# Changing a nanobody against a clostridial nuclease

The target is a nuclease from Clostridia, possibly just one domain of it.

Target sequence: MKDIPLESNIQKDILKYLKSRNDCWFFKAHSGSSYSSKGTPDIIGHYRGLFVGFEVKRPKVGVLSDLQANTIRKINTTGGRAYIVTSVEEVKEILENVG

Starting nanobody, numbered sequentially like the target: DVQLVESGGGLVQAGGSLRVSCAASGRTSSIYAMGWFRQAPGKEREFVAAISLYSILTYYADSVKGRFTISRDSAKNTVYLQMNSLKPEDTAVYYCAADTQISGEYYAEEGEYDYWGQGTQVTVSS

Predicted complex (target, then binder):
Amino acid sequence: MKDIPLESNIQKDILKYLKSRNDCWFFKAHSGSSYSSKGTPDIIGHYRGLFVGFEVKRPKVGVLSDLQANTIRKINTTGGRAYIVTSVEEVKEILENVG
Amino acid sequence: DVQLVESGGGLVQAGGSLRVSCAASGRTSSIYAMGWFRQAPGKEREFVAAISLYSILTYYADSVKGRFTISRDSAKNTVYLQMNSLKPEDTAVYYCAADTQISGEYYAEEGEYDYWGQGTQVTVSS
Repeated sequence: MKDIPLESNIQKDILKYLKSRNDCWFFKAHSGSSYSSKGTPDIIGHYRGLFVGFEVKRPKVGVLSDLQANTIRKINTTGGRAYIVTSVEEVKEILENVG
Repeated sequence: DVQLVESGGGLVQAGGSLRVSCAASGRTSSIYAMGWFRQAPGKEREFVAAISLYSILTYYADSVKGRFTISRDSAKNTVYLQMNSLKPEDTAVYYCAADTQISGEYYAEEGEYDYWGQGTQVTVSS
């Protein structure tokens, strides 16, 4: 069984991959504002004009809060896309299937 | 608690097709992935396919790739396994399983699945 990477390392790898593409723009959502949407996915932006959010979790040990789950559901039911991901590979595969 | 009920098993000739389904009920909001495992007589239960409900990704054992397709009807909390080009070695009891953990790359480990159905028999005759 491999060591499970830290969430911050997974996030960094995902952002590096997304920045290497020329058909999207993403940033790490900051949670410090009292006006920010609670449960906002960790990484948000657009893929070819479509709003996309990635909630990053460590495999096996990551926990999804009720607030995060509700936000993901709201995004997906209002025309955007939001996903739980545990690796860069999942992000790559998702972008191949979106659309 | 989550309850899983499989249906759609039966007898089919080699080369034929069959679709099995798994209906989830109870506290289904906690389910992150659903999977199919199978157990042939005298063998250990083995992974067949899984679908992640929060990433839309699908996964398959090498022995079924290209022949089986897992899909989901989110409105009905139901997962399907479409089995095409069936072979006698596909004969097994097929179990639906629900994963309430975020398993990532560990989707094929049966220990990651918290809830199990009672199974549906699929028999492929030559």

All structures here are computed, and every binding outcome is a prediction from a modeled interface rather than a measurement.

## The binder's CDR3 and CDR2 loops

Does changing the binder's Gly104 to Asn and Glu109 to Pro improve predicted binding? No, it makes it far worse. The model finds no reliable placement for this variant. Gly104 only grazed the target, while Glu109 formed a salt bridge with target Lys60. Either change could distort CDR3.

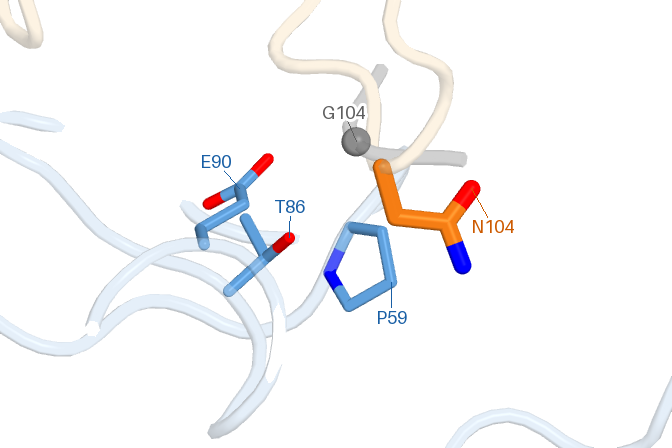
Gly104 to Asn near target Pro59, Thr86 and Glu90, with the old side chain gray, the new one orange and target residues blue. These views use one predicted model apiece and draw its polar contacts as dashes; the description keeps to bonds found in a majority of the models.

How does a variant with Ile56 to Leu and Gln101 to Tyr compare with the incumbent, the best design so far? It is predicted to bind far more weakly, with no convincing docked arrangement. Ile56 rested against target Tyr83 and Gln101 brushed target Lys60, but neither change can be blamed alone.

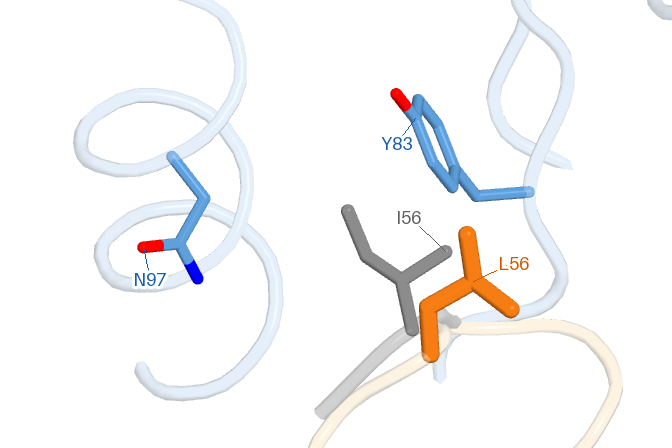
Ile56 to Leu near target Tyr83 and Asn97.

Would Ile56 to Pro tighten or loosen the modeled grip? It loosens it. Proline still meets target Tyr83, but Tyr54 loses its backbone hydrogen bond to target Ile84, and Ser55 bonds there instead. The rigid ring may be reshaping CDR2.

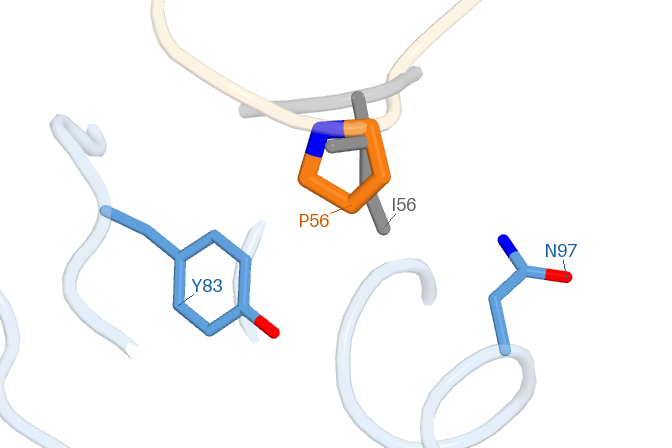
Ile56 to Pro near target Tyr83 and Asn97.

## Around target Lys60

What is the net effect of Gln101 to Arg? Predicted binding gains, and this variant becomes the incumbent. Both residues only skim target Lys60, so the contacts do not explain the result.

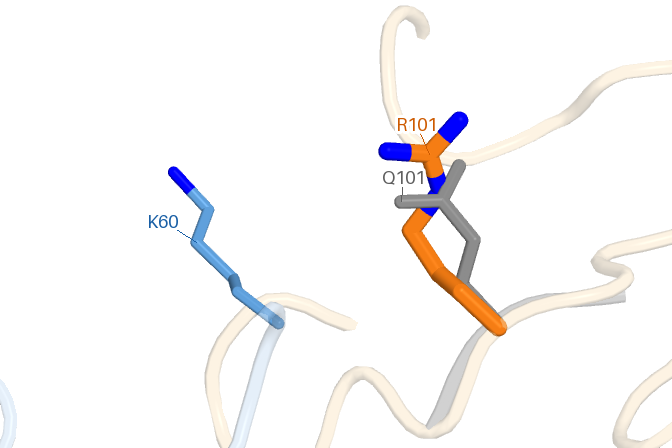
Gln101 to Arg beside target Lys60.

Does Glu109 to Thr improve computed binding? No, it makes it much worse. Short, uncharged threonine cannot keep the salt bridge to target Lys60, and Glu112 stops packing against that lysine too. This pose seems to rely on the charge pairing.

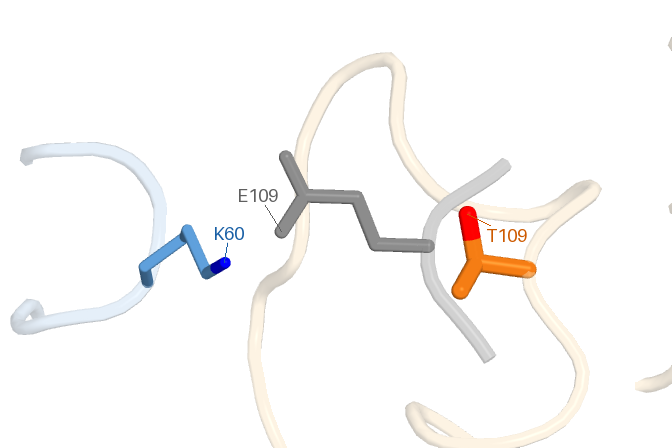
Glu109 to Thr beside target Lys60.

## Around target Tyr83, Leu64 and Glu90

How does Ser55 to Asn with Leu57 to Arg compare with the incumbent? Expected binding is far weaker, and no dependable pose emerges. Ser55 lay lightly against the target, while Leu57 packed against target Glu90, Glu93 and Ile94. Arginine might seem suited to those acids, but this pair of larger, polar replacements may not fit.

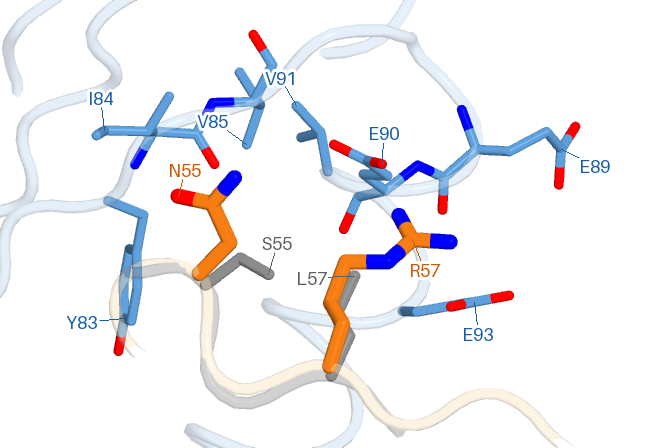
Ser55 to Asn and Leu57 to Arg, laid onto the earlier pose, near target Tyr83, Ile84, Glu90 and Glu93.

Would Tyr32 to Ala, in CDR1, tighten or loosen the predicted grip? It loosens it. The ring covered target Leu64 and Ile84, whereas alanine makes no lasting contact, probably leaving that hydrophobic patch more exposed.

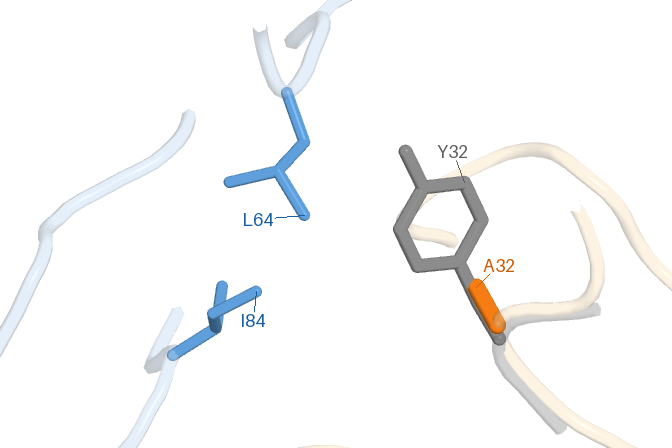
Tyr32 to Ala near target Leu64 and Ile84.

What is the net effect of Ile56 to Pro with Glu105 to Leu? The model predicts a gain, and both changes carry forward. The binder shifts, and Pro56 reaches target Asn76 and Arg81 as well as Tyr83. Position 105 trades a salt bridge with target Lys2 for packing against target Glu89 and Glu90.

Tyr32 gains a hydrogen bond to the backbone of target Leu64 but leaves target Ile84. Tyr54 bonds to target Asn76, giving up its backbone bond to Ile84 and its packing on Ile72. Proline alone lost in an earlier round, so its value may depend on Leu105 or Arg101.

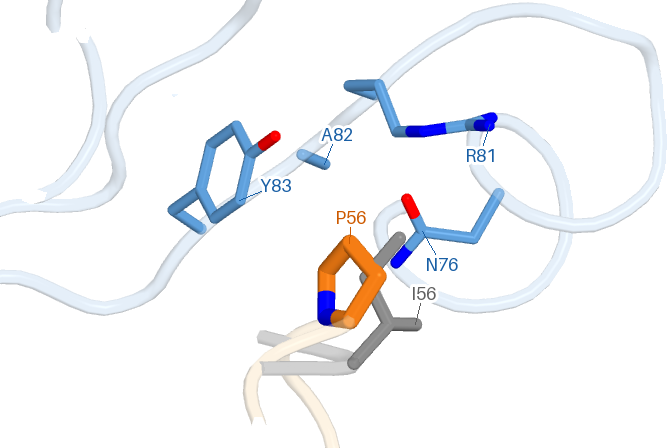
Ile56 to Pro, with the old binder laid onto the new pose, near target Asn76, Arg81 and Tyr83.

Does Leu57 to Ile with Ala108 to Ser improve predicted binding? No, it makes it worse. Isoleucine meets target Tyr83 and Ile94 as leucine did, and neither residue at 108 holds a contact, leaving the loss unexplained.

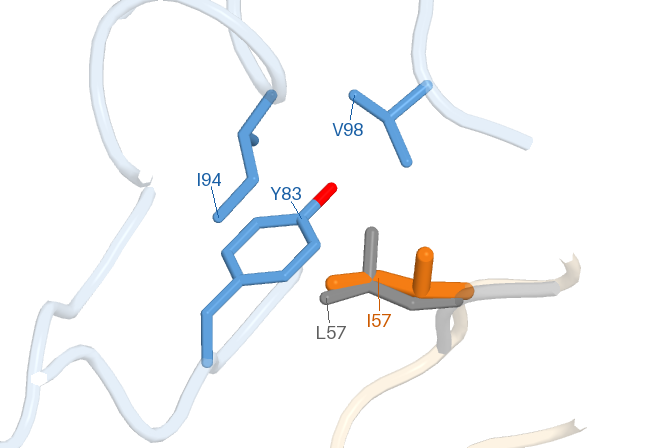
Leu57 to Ile near target Tyr83, Ile94 and Val98.

How does the combination of Pro56 to Gly, Arg101 to Gln and Leu105 to Gly compare with the incumbent? It is expected to bind far more weakly and cannot be placed with confidence. The glycines remove side chains that met target Asn76, Arg81, Tyr83, Glu89 and Glu90, and may slacken both loops. An earlier gain at 101 is also undone.

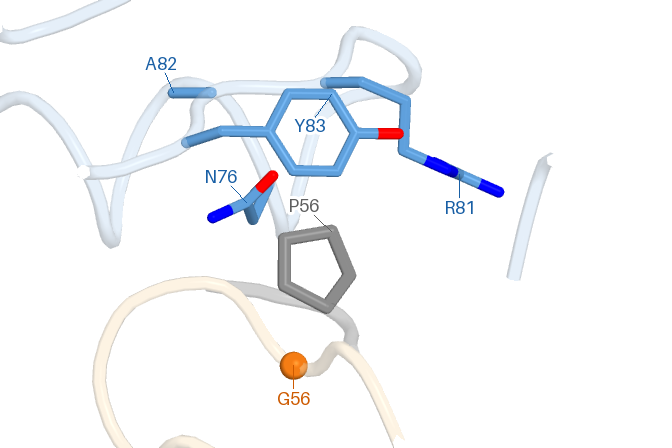
Pro56 to Gly, laid onto the earlier pose, near target Asn76, Arg81 and Tyr83.

Would Leu57 to Ile with Glu109 to Arg tighten or loosen the computed grip? It loosens it. Position 57 keeps its partners, and in the shifted pose neither residue at 109 engages the target steadily. Tyr32 loses its hydrogen bond to target Leu64, which may contribute.

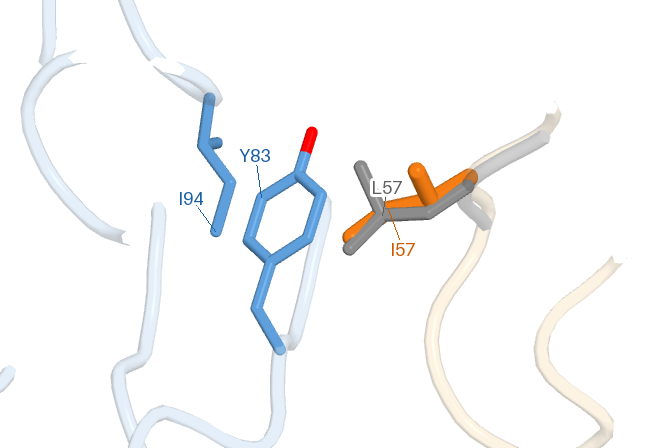
Leu57 to Ile near target Tyr83 and Ile94.

What is the net effect of Pro56 to Asp with Leu57 to Ile? Predicted binding falls sharply, with no trustworthy pose. Ile57 docked in other variants, so suspicion falls on aspartate, which puts a charge where proline's ring lay against target Tyr83.

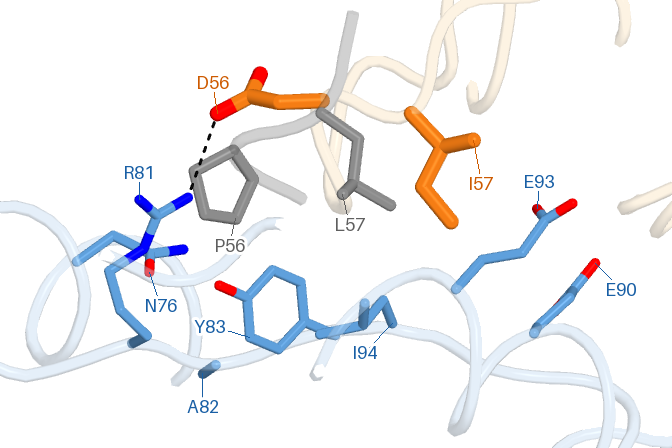
Pro56 to Asp and Leu57 to Ile near target Asn76, Arg81, Tyr83 and Ile94.

Does combining Leu57 to Ile, Tyr59 to Ser and Glu112 to Asp improve modeled binding? Yes, and all three enter the incumbent. Each actually gives something up: position 57 keeps target Tyr83 but leaves Ile94, 59 loses a glancing touch on target Glu90, and 112 loses its salt bridge with target Lys60.

The gains lie elsewhere, suggesting that CDR3 resettles. Leu105 swaps target Glu89 for Ile94, Tyr106 hydrogen-bonds to the backbone of target Glu93, and Arg101 takes over Ile102's backbone bond to target Lys60. No single change can claim the credit.

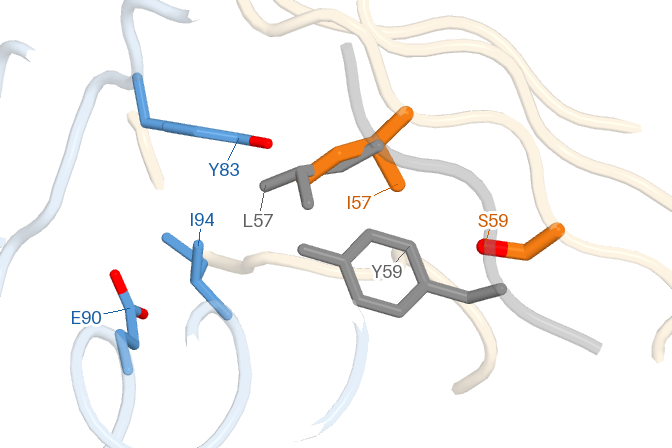
Leu57 to Ile and Tyr59 to Ser near target Tyr83, Glu90 and Ile94.

## Around target Ile84

How does Ser55 to Asp compare with the incumbent? It is predicted to bind far more weakly. Both residues touch target Tyr83 and hydrogen-bond to the backbone of target Ile84, so the contacts offer no explanation. Partly burying a charge may be the cost.

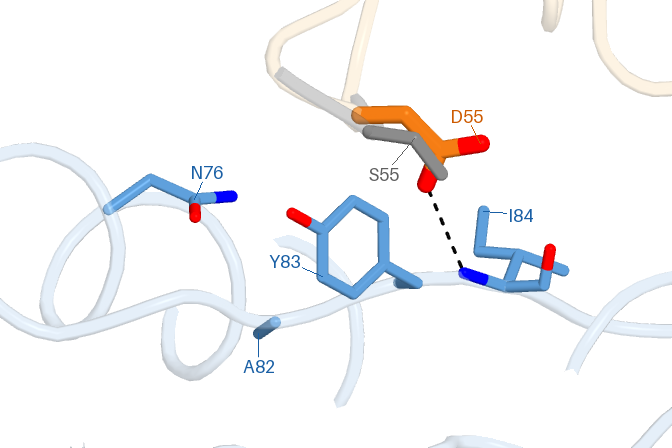
Ser55 to Asp near target Asn76, Tyr83 and Ile84.

Would Tyr54 to Phe, Ile57 to Val and Arg101 to Ser together tighten or loosen the expected grip? They loosen it. Phe54 keeps target Leu64, Ala69, Ile84 and Asn76, and Val57 keeps target Tyr83. The backbone bond to target Lys60 returns from 101 to Ile102, and Tyr106 loses its bond to target Glu93. New backbone bonds from Leu105 and Gly111 apparently do not compensate.

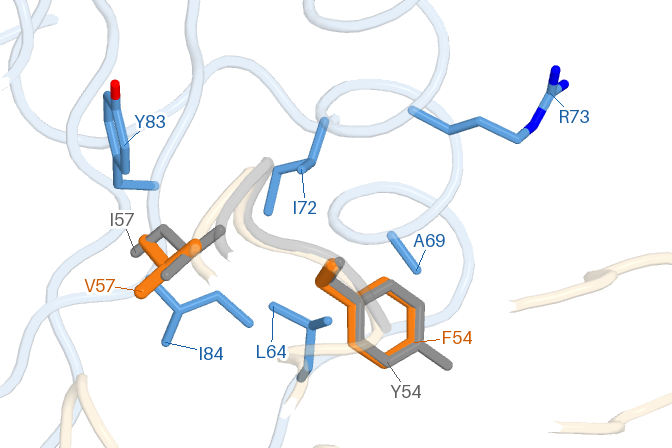
Tyr54 to Phe and Ile57 to Val near target Leu64, Ala69, Tyr83 and Ile84.

What is the net effect of Tyr54 to Trp with Leu105 to Arg? The predicted loss is large, and the docking becomes uncertain. Tryptophan may crowd the space among target Leu64, Ala69 and Ile84, while arginine brings a charge where leucine met target Glu90 and Ile94. Either could be responsible.

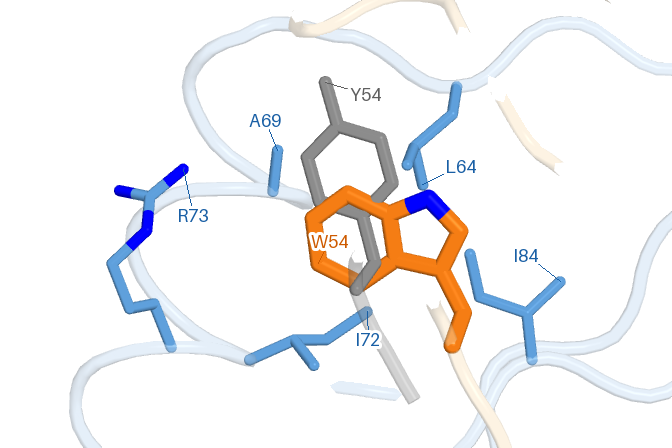
Tyr54 to Trp near target Leu64, Ala69, Ile72 and Ile84.

Does Pro56 to Ile with Ile57 to Leu improve predicted binding? No, restoring these starting residues makes it much worse. Ile56 keeps target Asn76 but loses Tyr83, which Leu57 still touches. Tyr106 loses its bond to target Glu93, while Ile102 regains its own to Lys60. Proline probably suits the shifted pose better.

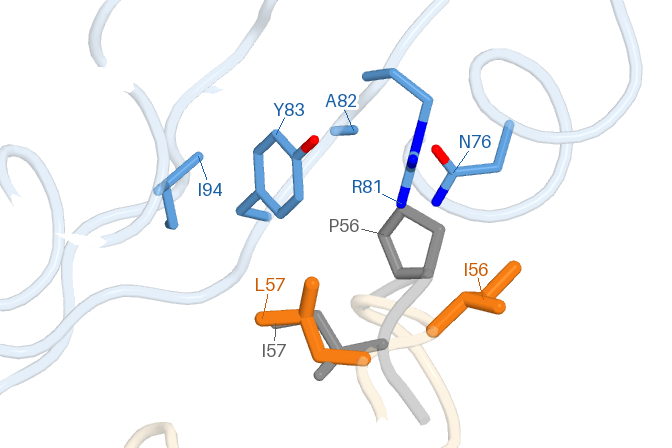
Pro56 to Ile and Ile57 to Leu near target Asn76, Tyr83 and Ile94.

How does Ile102 to Val compare with the incumbent? Its modeled binding is weaker. Valine, one carbon shorter, leaves target Lys57 and Ile84 for Thr86. Tyr32 now meets Ile84, but isoleucine's reach seems to matter more.

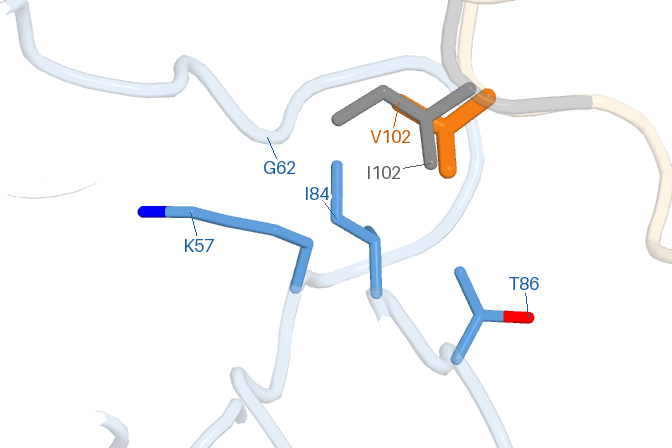
Ile102 to Val near target Lys57, Ile84 and Thr86.

## What this target wants

The best design overall carries Ile56 to Pro, Leu57 to Ile, Tyr59 to Ser, Gln101 to Arg, Glu105 to Leu and Glu112 to Asp. It is predicted to bind far better than the start, with moderate confidence in its interface.

Final sequence: DVQLVESGGGLVQAGGSLRVSCAASGRTSSIYAMGWFRQAPGKEREFVAAISLYSPITSYADSVKGRFTISRDSAKNTVYLQMNSLKPEDTAVYYCAADTRISGLYYAEEGDYDYWGQGTQVTVSS

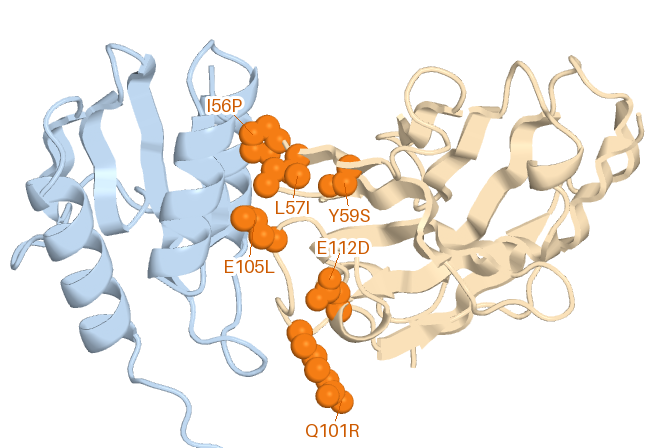
The final complex, with the target pale blue, the binder pale orange and side chains that differ from the start as orange spheres.

The predictions favor hydrophobic cover for target Leu64 and Ile84, supplied by aromatic rings at binder positions 32 and 54 and by isoleucine at 102. Against target Tyr83 they favor small, neutral Ser55 and, in the final pose, rigid Pro56 beside aliphatic Ile57. In CDR3, Arg101 holds the backbone of target Lys60, Leu105 packs against target Glu90 and Ile94, and Tyr106 bonds to target Glu93 and Asn97.

They disfavor shrinking 32 or 102 and putting aspartate at 55. Less certainly, because other changes came along, they disfavor aspartate or glycine at 56, tryptophan at 54, and arginine at 57 or 105. Salt bridges to target Lys60 appear important in the starting pose but dispensable in the final one, so each side chain is best judged together with its neighbors and the pose they produce.